# An antibody Fv against an HPr domain-containing protein

The starting design was an antibody Fv that sat against a largely helical face of an HPr domain-containing protein from Lachnospiraceae, holding it mainly through the heavy chain. All structures and binding effects described here are computed estimates, and only experiments could confirm them.

Target sequence, possibly one domain of the full protein: METVKISIPDSEAVNDFVNKTSSFSFDLNLGRGSRIVDAKSFLGVLFLGIGNVCDLSAPKEYMHLVEEKLGEYVVKSASKAS

Starting design: VH: QVQLQESGPGLVKPSETLSLTCTVSGGSISGVFYSWGWIRQPPGKGLEWIGSIFPVGRPSYNPSLKSRVTISVDTSKNQFSLKMNSMTAADTAVYYCARIDYSLDEDDEDEIIGSIDYWGQGTLVTVSS VL: QSALTQPPSVSGAPGQRVAISCTGSSANSGFGSNVHWYQQLPRTAPKLLIYGNTKRASGVPDRFSGSQSGTSASLVITGLQPEDEADYFCQSADSDNLIAVFGTGTKVTVL

Folding the sequences together gives this model.
């Protein structure tokens, strides 16, 4: 399992995010601190994800699909331009 | 205080589509942790959940009814609606609109409440030729 | 979707204690599994009585109490009064599918 940082700004985005995660045949988990929810669960993502940076976990062999389909939610650190 | 009111025809012919609207007053339909649902009760019988919808337009349906039910929300009108196709005499019932509270339990922050805290008055829908 | 099982009726004299059981199949919880109770007076809509297994909704008298143990929940009415004559429904939810499941209903008769 590998992780990528994601951010979901509002409930419309949660709806879109869950539609996309539900299209995958493999399991995905969303974590923040000690809490872990199924990333395909609308209520789980709604409760955990809005306004927070979360860890999205998926099998290593499928992470490229996750980043491709959910790329808009992936937190890309601003390159340390300083 | 939130109030819900059903509106629509009380009589539907067999095979036709039921269309009901619920108007929400005293509160906004847009609350993130609330869904808005439809429940029915045949005369003298128990309660059957039909389905619900979150304000973002994400519905959830009773699997036994899913093929003929559509629930939609119009946040600009503070309303949500039910369409049920292919009505039969078995669908004669009082239809209630309702609010489902999915916010966290105040005594246990890991527990979603999931209760129906507001009900409409109900509207009798009779299916008759 | 299966309904939760309740006795069809219970009865008691004024001042007595009655209990209504609510039993169902094993629940798989996503965000937990709560049992809620609704009172339906004759010719009226149901109203929330108990939520979260044990909490009384606003305005509900102390004589109503709820509990939950394992796959079973209970509503208890102590000091039974004539106005408590109504139908009572329990409700739980399958949080994975956002599906509400009602009990079969119990008529409380005050003798």
């Amino acid at each position: 399992m590998e992780t990528v940082k994601i951010s979901i700004p509002d409930s419309e985005a949660v709806n879109d995010f869950v539609n996309k995660t539900s299209s995958f045949s493999f399991d995905l988990n969303l974590g923040r601190g000690s809490r872990i929810v199924d990333a395909k669960s609308f209520l789980g993502v709604l409760f955990l994800g809005i306004g927070n940076v979360c860890d999205l976990s998926a099998p290593k062999e499928y992470m490229h699909l996750v980043e491709e389909k959910l790329g808009e939610y992936v937190v890309k650190s601003a390159s340390k331009a300083s | 205080q939130v109030q819900l009111q059903e509106s629509g025809p009380g009589l539907v012919k067999p095979s036709e589509t039921l269309s009901l609207t619920c108007t929400v007053s005293g509160g906004s339909i847009s609350g993130v942790f609330y869904s808005w649902g439809w429940i029915r009760q045949p005369p003298g019988k128990g309660l059957e959940w039909i389905g619900s919808i979150f304000p973002v337009g994400r519905p959830s349906y009773n699997p036994s009814l899913k093929s003929r039910v559509t629930i939609s929300v119009d946040t600009s009108k503070n309303q949500f609606s039910l369409k049920m196709n292919s009505m039969t005499a078995a669908d004669t019932a009082v239809y209630y609109c309702a609010r489902i509270d999915y916010s966290l339990d105040e005594d246990d922050e890991d527990e979603i409440i999931g209760s129906i805290d507001y009900w409409g008055q109900g509207t009798l829908v009779t299916v008759s030729s | 979707q299966s309904a939760l099982t309740q006795p069809p009726s219970v009865s008691g004299a004024p001042g007595q204690r009655v209990a209504i059981s609510c039993t169902g199949s094993s629940a798989n919880s996503g965000f937990g599994s709560n049992v809620h109770w609704y009172q339906q007076l004759p010719r009226t809509a149901p109203k929330l009585l108990i939520y979260g297994n044990t909490k009384r909704a606003s305005g509900v008298p102390d004589r109503f109490s709820g509990s939950q143990s394992g796959t079973s929940a209970s509503l208890v009415i102590t000091g039974l009064q004539p106005e408590d004559e109504a139908d009572y429904f329990c409700q739980s939810a399958d949080s994975d599918n956002l599906i509400a499941v009602f009990g079969t209903g119990t008529k409380v008769t005050v003798l």

Binder residues carry H: for the heavy chain or L: for the light chain, and target residues have no prefix. Numbering runs sequentially along each chain rather than following an antibody scheme.

The target offered a hydrophobic patch made of F42, L43, L46 and F47. From CDR-H1, H:V32 rested on L46, and H:F33 on L46 and F47. In CDR-H2, H:F54 covered F42 and L43, while H:V56 lay against S11, E12, N15 and F42. H:Y102 and H:I112 of CDR-H3 gathered around L43 together with L:L98 of CDR-L3, and H:L104 met F47.

Polar contacts bordered this patch. H:R58 lay against F42 and hydrogen-bonded to N15 and N19, including the backbone of N15. H:D110 formed a salt bridge with R35.

## CDR-L1 and the loops around the hydrophobic patch

Round 1 combined H:S60A in CDR-H2 with L:F31Y in CDR-L1 and ranked far lower than the starting design, which remained the incumbent, the best design so far. Neither original residue had a steady contact with the target, and the variant could not be placed on it with confidence. The contacts did not explain why removing one hydroxyl and adding another cost so much.

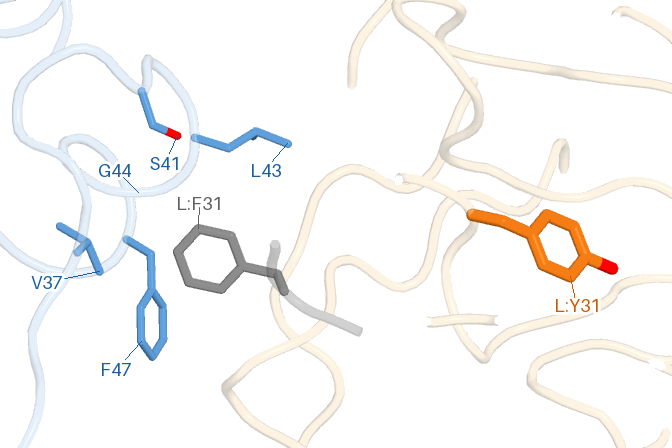
L:F31Y overlaid on the earlier pose near target V37, S41, L43, G44 and F47, with the old side chain gray, the new one orange and target residues blue. Only one of the repeated predictions is pictured each time, with dashes for its possible hydrogen bonds; some don't hold up in repeat predictions, and the text doesn't count them.

Round 2, H:F33L with L:F31M, scored below the incumbent. The ring of H:F33 had covered L46 and F47, and no reliable pose emerged to show what leucine did there. Leucine is also hydrophobic but lacks the broad, flat face, which may have mattered, although the light-chain substitution could equally have contributed.

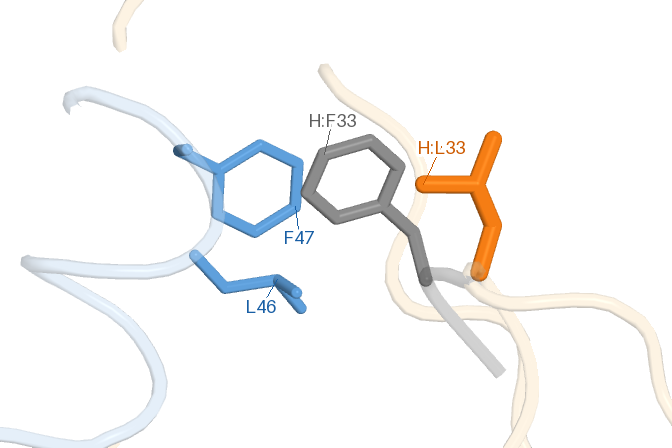
H:F33L beside target L46 and F47.

In round 3, H:F33D and H:Y102L together were predicted to bind far worse. They removed aromatic rings from L46 and F47 and from L43, respectively, and left the binding mode uncertain. Aspartate is costly to bury against hydrophobic side chains, a plausible source of the loss, but its share could not be separated from that of the missing tyrosine.

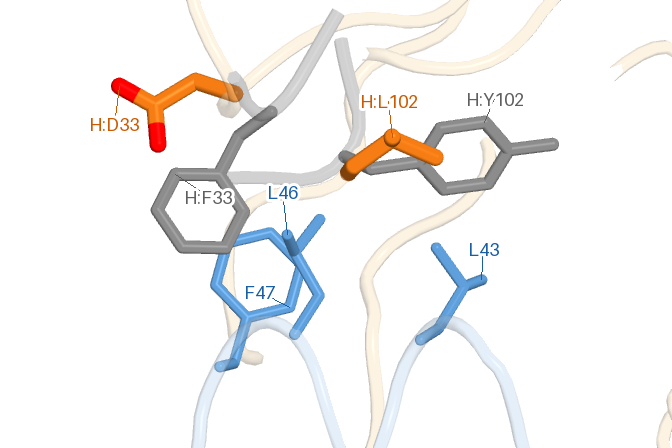
H:F33D and H:Y102L with target L43, L46 and F47.

Round 4 paired H:L104V with L:F31I, and the variant ranked far below the incumbent. H:L104 had leaned on F47, whereas the valine's contacts could not be established. Both new side chains branch close to the backbone and might have disturbed their loops, though neither was tested alone.

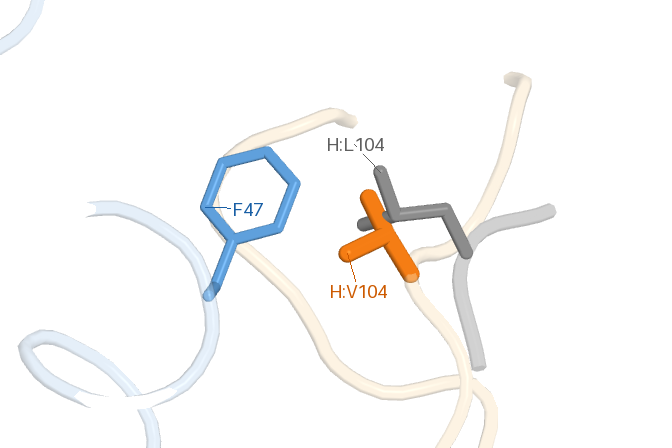
H:L104V superimposed on the earlier pose beside target F47.

L:F31H and L:S95G, tried in round 5, ranked lower. Neither position had been in steady contact with the target, and the variant had no dependable pose. Glycine may have loosened CDR-L3. Every variant replacing L:F31 had also lost ground, suggesting a supporting role for that phenylalanine, but each had carried a second substitution.

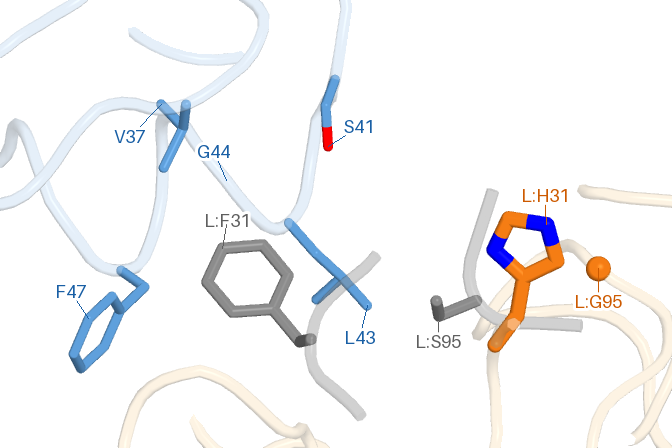
L:F31H and L:S95G overlaid on the earlier pose, with target V37, S41, L43, G44 and F47.

## CDR-H3 and the asparagine edge

Round 6 introduced H:L104P and L:A100S, which scored above the starting design. Proline kept the contact with F47 that leucine had made, while position L:100 in CDR-L3 had no lasting target contact before or after. Proline offers a compact nonpolar ring and restricts the backbone, so it may have steadied CDR-H3 against F47, though an indirect effect of the serine remained possible. Both substitutions were carried forward.

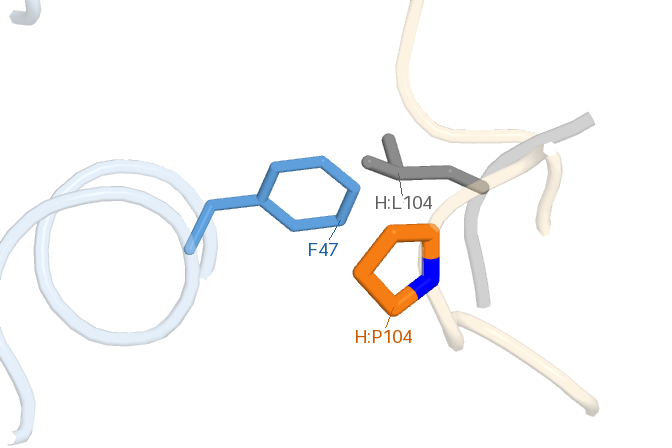
H:L104P next to target F47.

Round 7 added H:R58L and H:D108Y to this new incumbent and ranked far lower. H:R58 had hydrogen-bonded to N15 and N19 while resting against N15 and F42; H:D108 had made no steady contact. The variant could not be positioned reliably. A leucine side chain cannot form those hydrogen bonds, making the lost arginine the likelier cause.

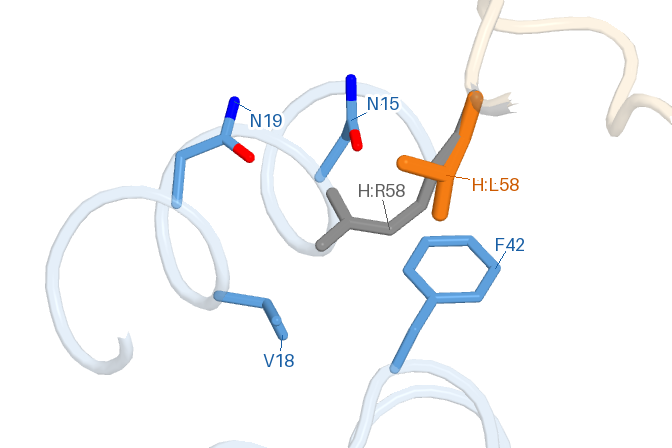
H:R58L laid onto the earlier pose among target N15, V18, N19 and F42.

A single substitution, H:Y102M, made up round 8 and was predicted to bind far worse. The tyrosine had pressed against L43, and with methionine the complex had no well-defined arrangement. Hydrophobic character alone was apparently insufficient here. A flexible chain probably could not reproduce the shape of the ring, a reading that also fitted the leucine of round 3.

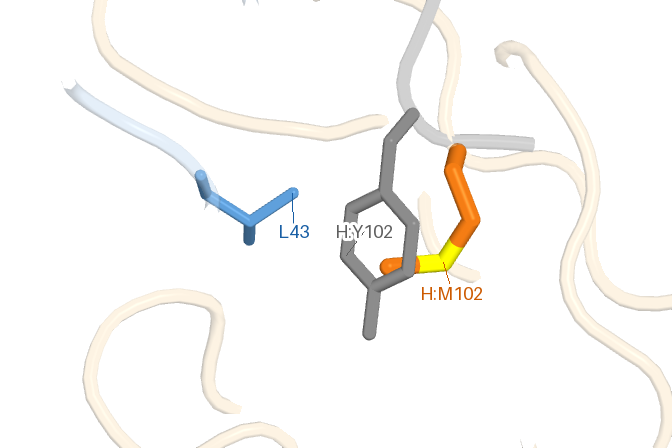
H:Y102M beside target L43.

## The margins of the patch in CDR-H1 and CDR-L3

With H:V32A and H:D101R, round 9 ranked higher and supplied the next incumbent. H:V32 had been lying against S11 and L46, which the smaller alanine only grazed. Neither aspartate nor arginine at H:101 held a steady target contact, but neighbouring H:Y102 now reached F47 as well as L43. The pair may have let the loops settle differently on the patch, with the credit impossible to divide between them.

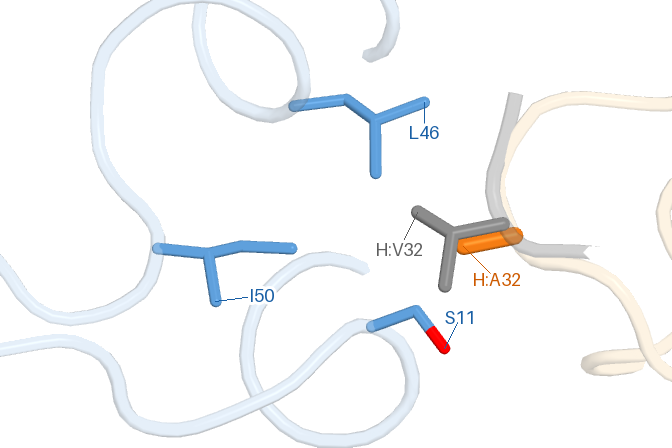
H:V32A with target S11, L46 and I50.

Round 10 tested L:S95P alone, and it scored above the incumbent. The serine had lacked a steady contact, and the proline just brushed L43. So light a touch suggested that the benefit came mainly from restricting the shape of CDR-L3, consistent with the lower rank of the glycine-containing variant in round 5. The proline was kept.

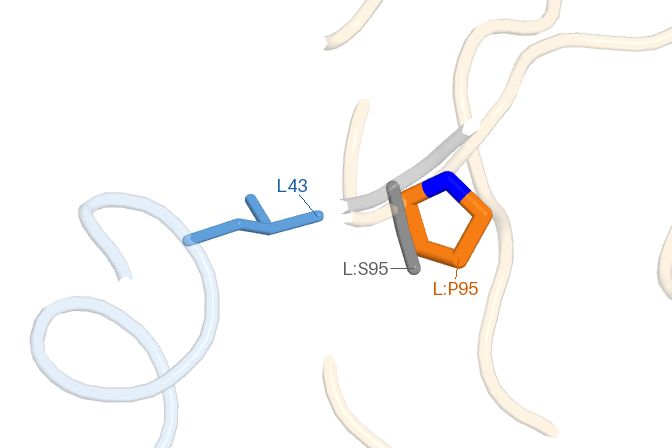
L:S95P near target L43.

## Heavy-chain contacts from L43 and F47 to N15 and N19

In round 11, the CDR-H3 pair H:E111Y and H:I113L ranked lower. Tyrosine made fuller contact with F47 than the glutamate, which had only skimmed it. However, H:I113 had by now come to span L43 and F47, and leucine retained only F47. Losing L43 may have outweighed the added aromatic contact, although removing the glutamate could have carried its own cost.

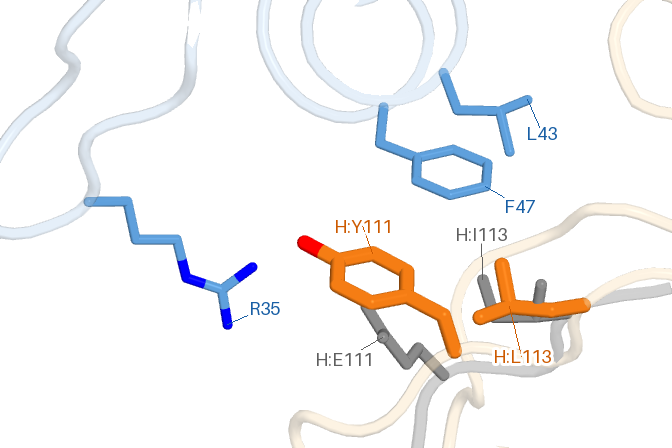
H:E111Y and H:I113L with target R35, L43 and F47.

Round 12 brought H:A32H together with H:R58I and scored far below the incumbent. The alanine had been at the fringe of S11 and L46, and the arginine had bonded to N15 and N19 while lying on F42. No trustworthy pose was found for their replacements. As in round 7, a nonpolar side chain at H:58 could not supply the hydrogen bonds, and the bulkier histidine may have added crowding.

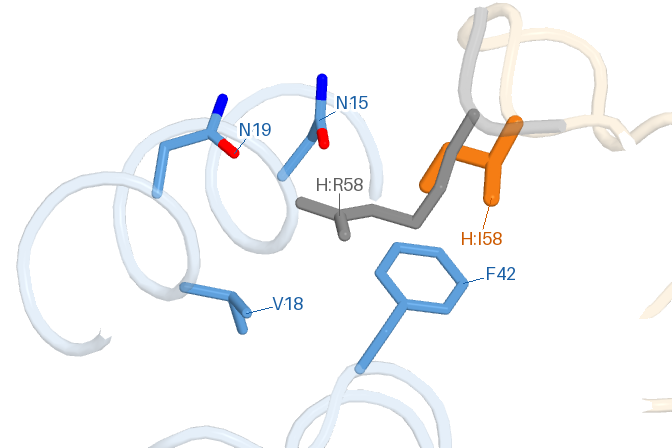
H:R58I among target N15, V18, N19 and F42.

H:R58D on its own, in round 13, was predicted to bind far worse. The pose again became uncertain, and this time the loss belonged to that position alone. Aspartate is polar, but it is short, negatively charged and lacks arginine's hydrogen-bond donors. Taken with leucine and isoleucine, it suggested that the site called for both the length to lie along F42 and a donor group to meet N15 and N19.

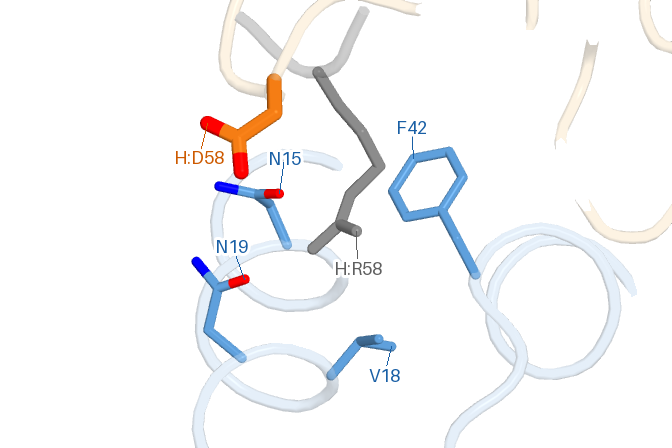
H:R58D with target N15, V18, N19 and F42.

Round 14 combined H:I113F with L:P95V, and the result ranked lower. Phenylalanine lost the isoleucine's hold on L43 and F47, while valine brushed L43 much as proline had. A salt bridge between H:D110 and R35 reappeared without making up the difference. The larger ring may not have fitted the isoleucine's space, and CDR-L3 may also have missed the proline's restraint.

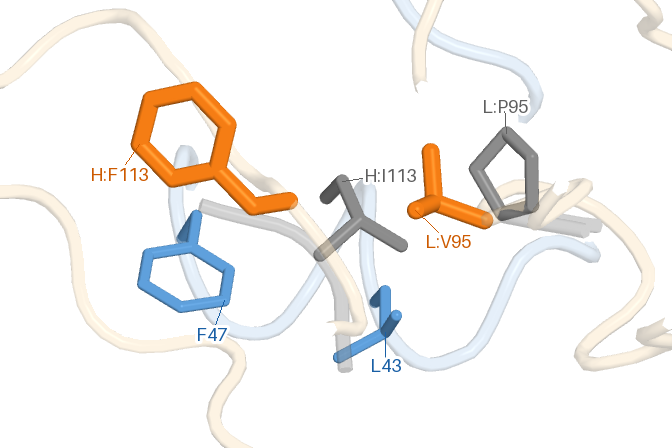
H:I113F and L:P95V beside target L43 and F47.

For round 15, H:Y102H and H:S103K scored below the incumbent. Histidine still met L43 and F47, and lysine, like serine, made only glancing contact with F47, so the contacts offered no clear explanation. The drop was milder than with methionine at H:102, which would fit a smaller, more polar ring partly standing in for tyrosine. The lysine's part remained unknown.

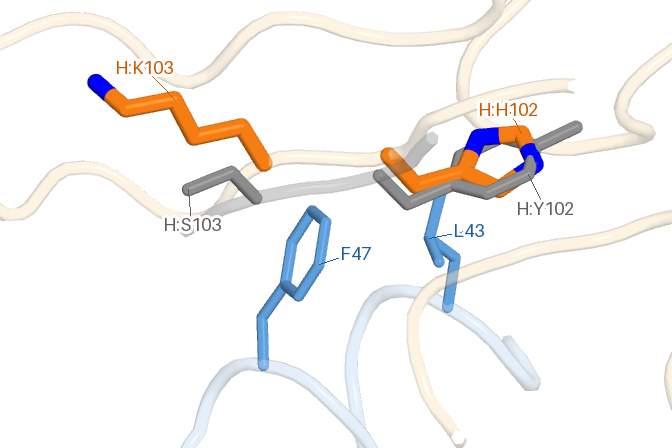
H:Y102H and H:S103K with target L43 and F47.

## The CDR-H1 and CDR-H2 loops

Round 16 made the single substitution H:F33P and ranked far lower. Phenylalanine had covered L46 and F47, whereas proline made no steady contact with the target. Lost hydrophobic surface was a likely reason, perhaps compounded by a distorted loop. Along with the earlier leucine and aspartate variants, this pointed to a preference for a large aromatic side chain at H:33.

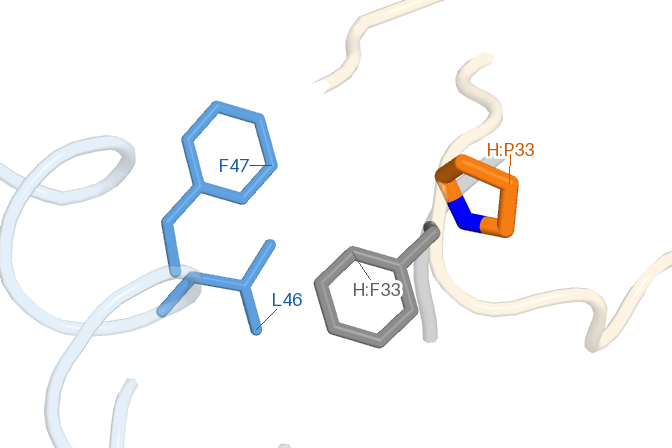
H:F33P beside target L46 and F47.

Round 17 paired H:P59A in CDR-H2 with L:G30R in CDR-L1; it was predicted to bind better, and both substitutions were kept. Neither position had a steady target contact before or after, leaving the gain unexplained by contacts. Removing the proline next to H:R58 might have eased that residue's placement, but the light-chain change could just as well have been responsible.

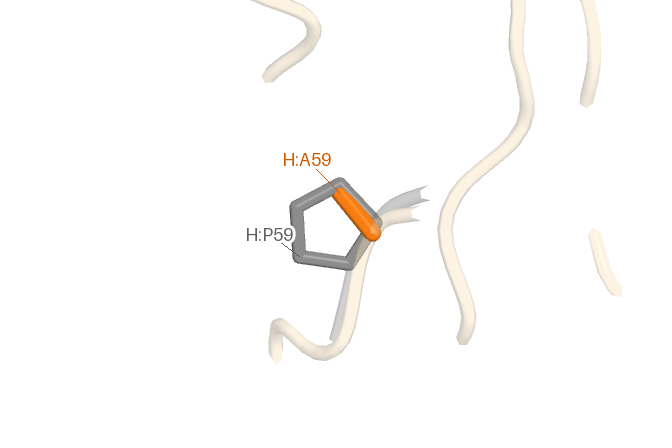
H:P59A, with no target residue near enough to be drawn.

## The whole interface

The design from round 17 was the best overall and ranked far higher than the start. It carried H:V32A, H:P59A, H:D101R, H:L104P, L:G30R, L:S95P and L:A100S.

Final design: VH: QVQLQESGPGLVKPSETLSLTCTVSGGSISGAFYSWGWIRQPPGKGLEWIGSIFPVGRASYNPSLKSRVTISVDTSKNQFSLKMNSMTAADTAVYYCARIRYSPDEDDEDEIIGSIDYWGQGTLVTVSS VL: QSALTQPPSVSGAPGQRVAISCTGSSANSRFGSNVHWYQQLPRTAPKLLIYGNTKRASGVPDRFSGSQSGTSASLVITGLQPEDEADYFCQSADPDNLISVFGTGTKVTVL

Its interface was predicted with confidence. H:F33, H:Y102, H:P104, H:E111 and H:I113 surrounded F47, while H:Y102, H:I113 and L:L98 covered L43. H:F54, H:V56 and H:R58 met F42, the arginine kept its hydrogen bonds to N15 and N19, and H:D105 made a backbone hydrogen bond to R35. Among the substituted residues, only H:P104 was a main contact.

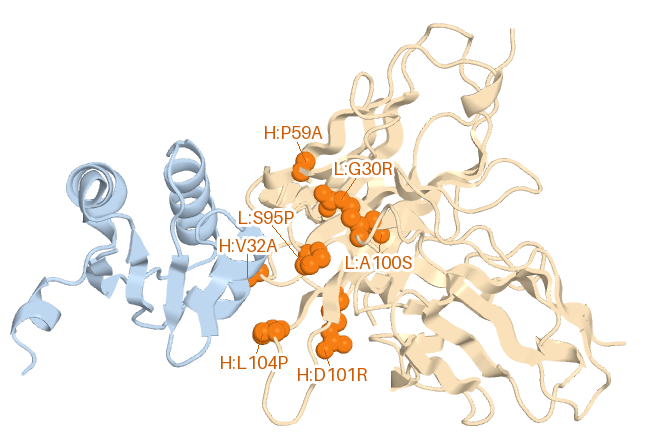
The whole final complex, with the target pale blue, the binder pale orange and side chains that differ from the start as orange spheres.

## What this target wants from a binder

The predictions favored closely fitted hydrophobic cover over F42, L43, L46 and F47, with a long hydrogen-bond donor reaching N15 and N19. Single substitutions gave the firmest support to phenylalanine at H:33, arginine at H:58 and tyrosine at H:102. Isoleucine appeared to suit H:113, bridging L43 and F47, though that evidence came from pairs. H:F54, H:V56 and L:L98 supplied further nonpolar contact but were never varied.

Around this core, the predictions favored proline at L:95 and, within paired substitutions, proline at H:104 and alanine at H:32. Gains thus seemed to come from adjusting the loops while preserving the central side chains. The predictions argued against non-aromatic residues at H:33 or H:102, shorter nonpolar or acidic residues at H:58, and, less certainly, replacing L:F31. An added contact or salt bridge elsewhere did not improve predicted binding when cover of the hydrophobic patch was lost along with it.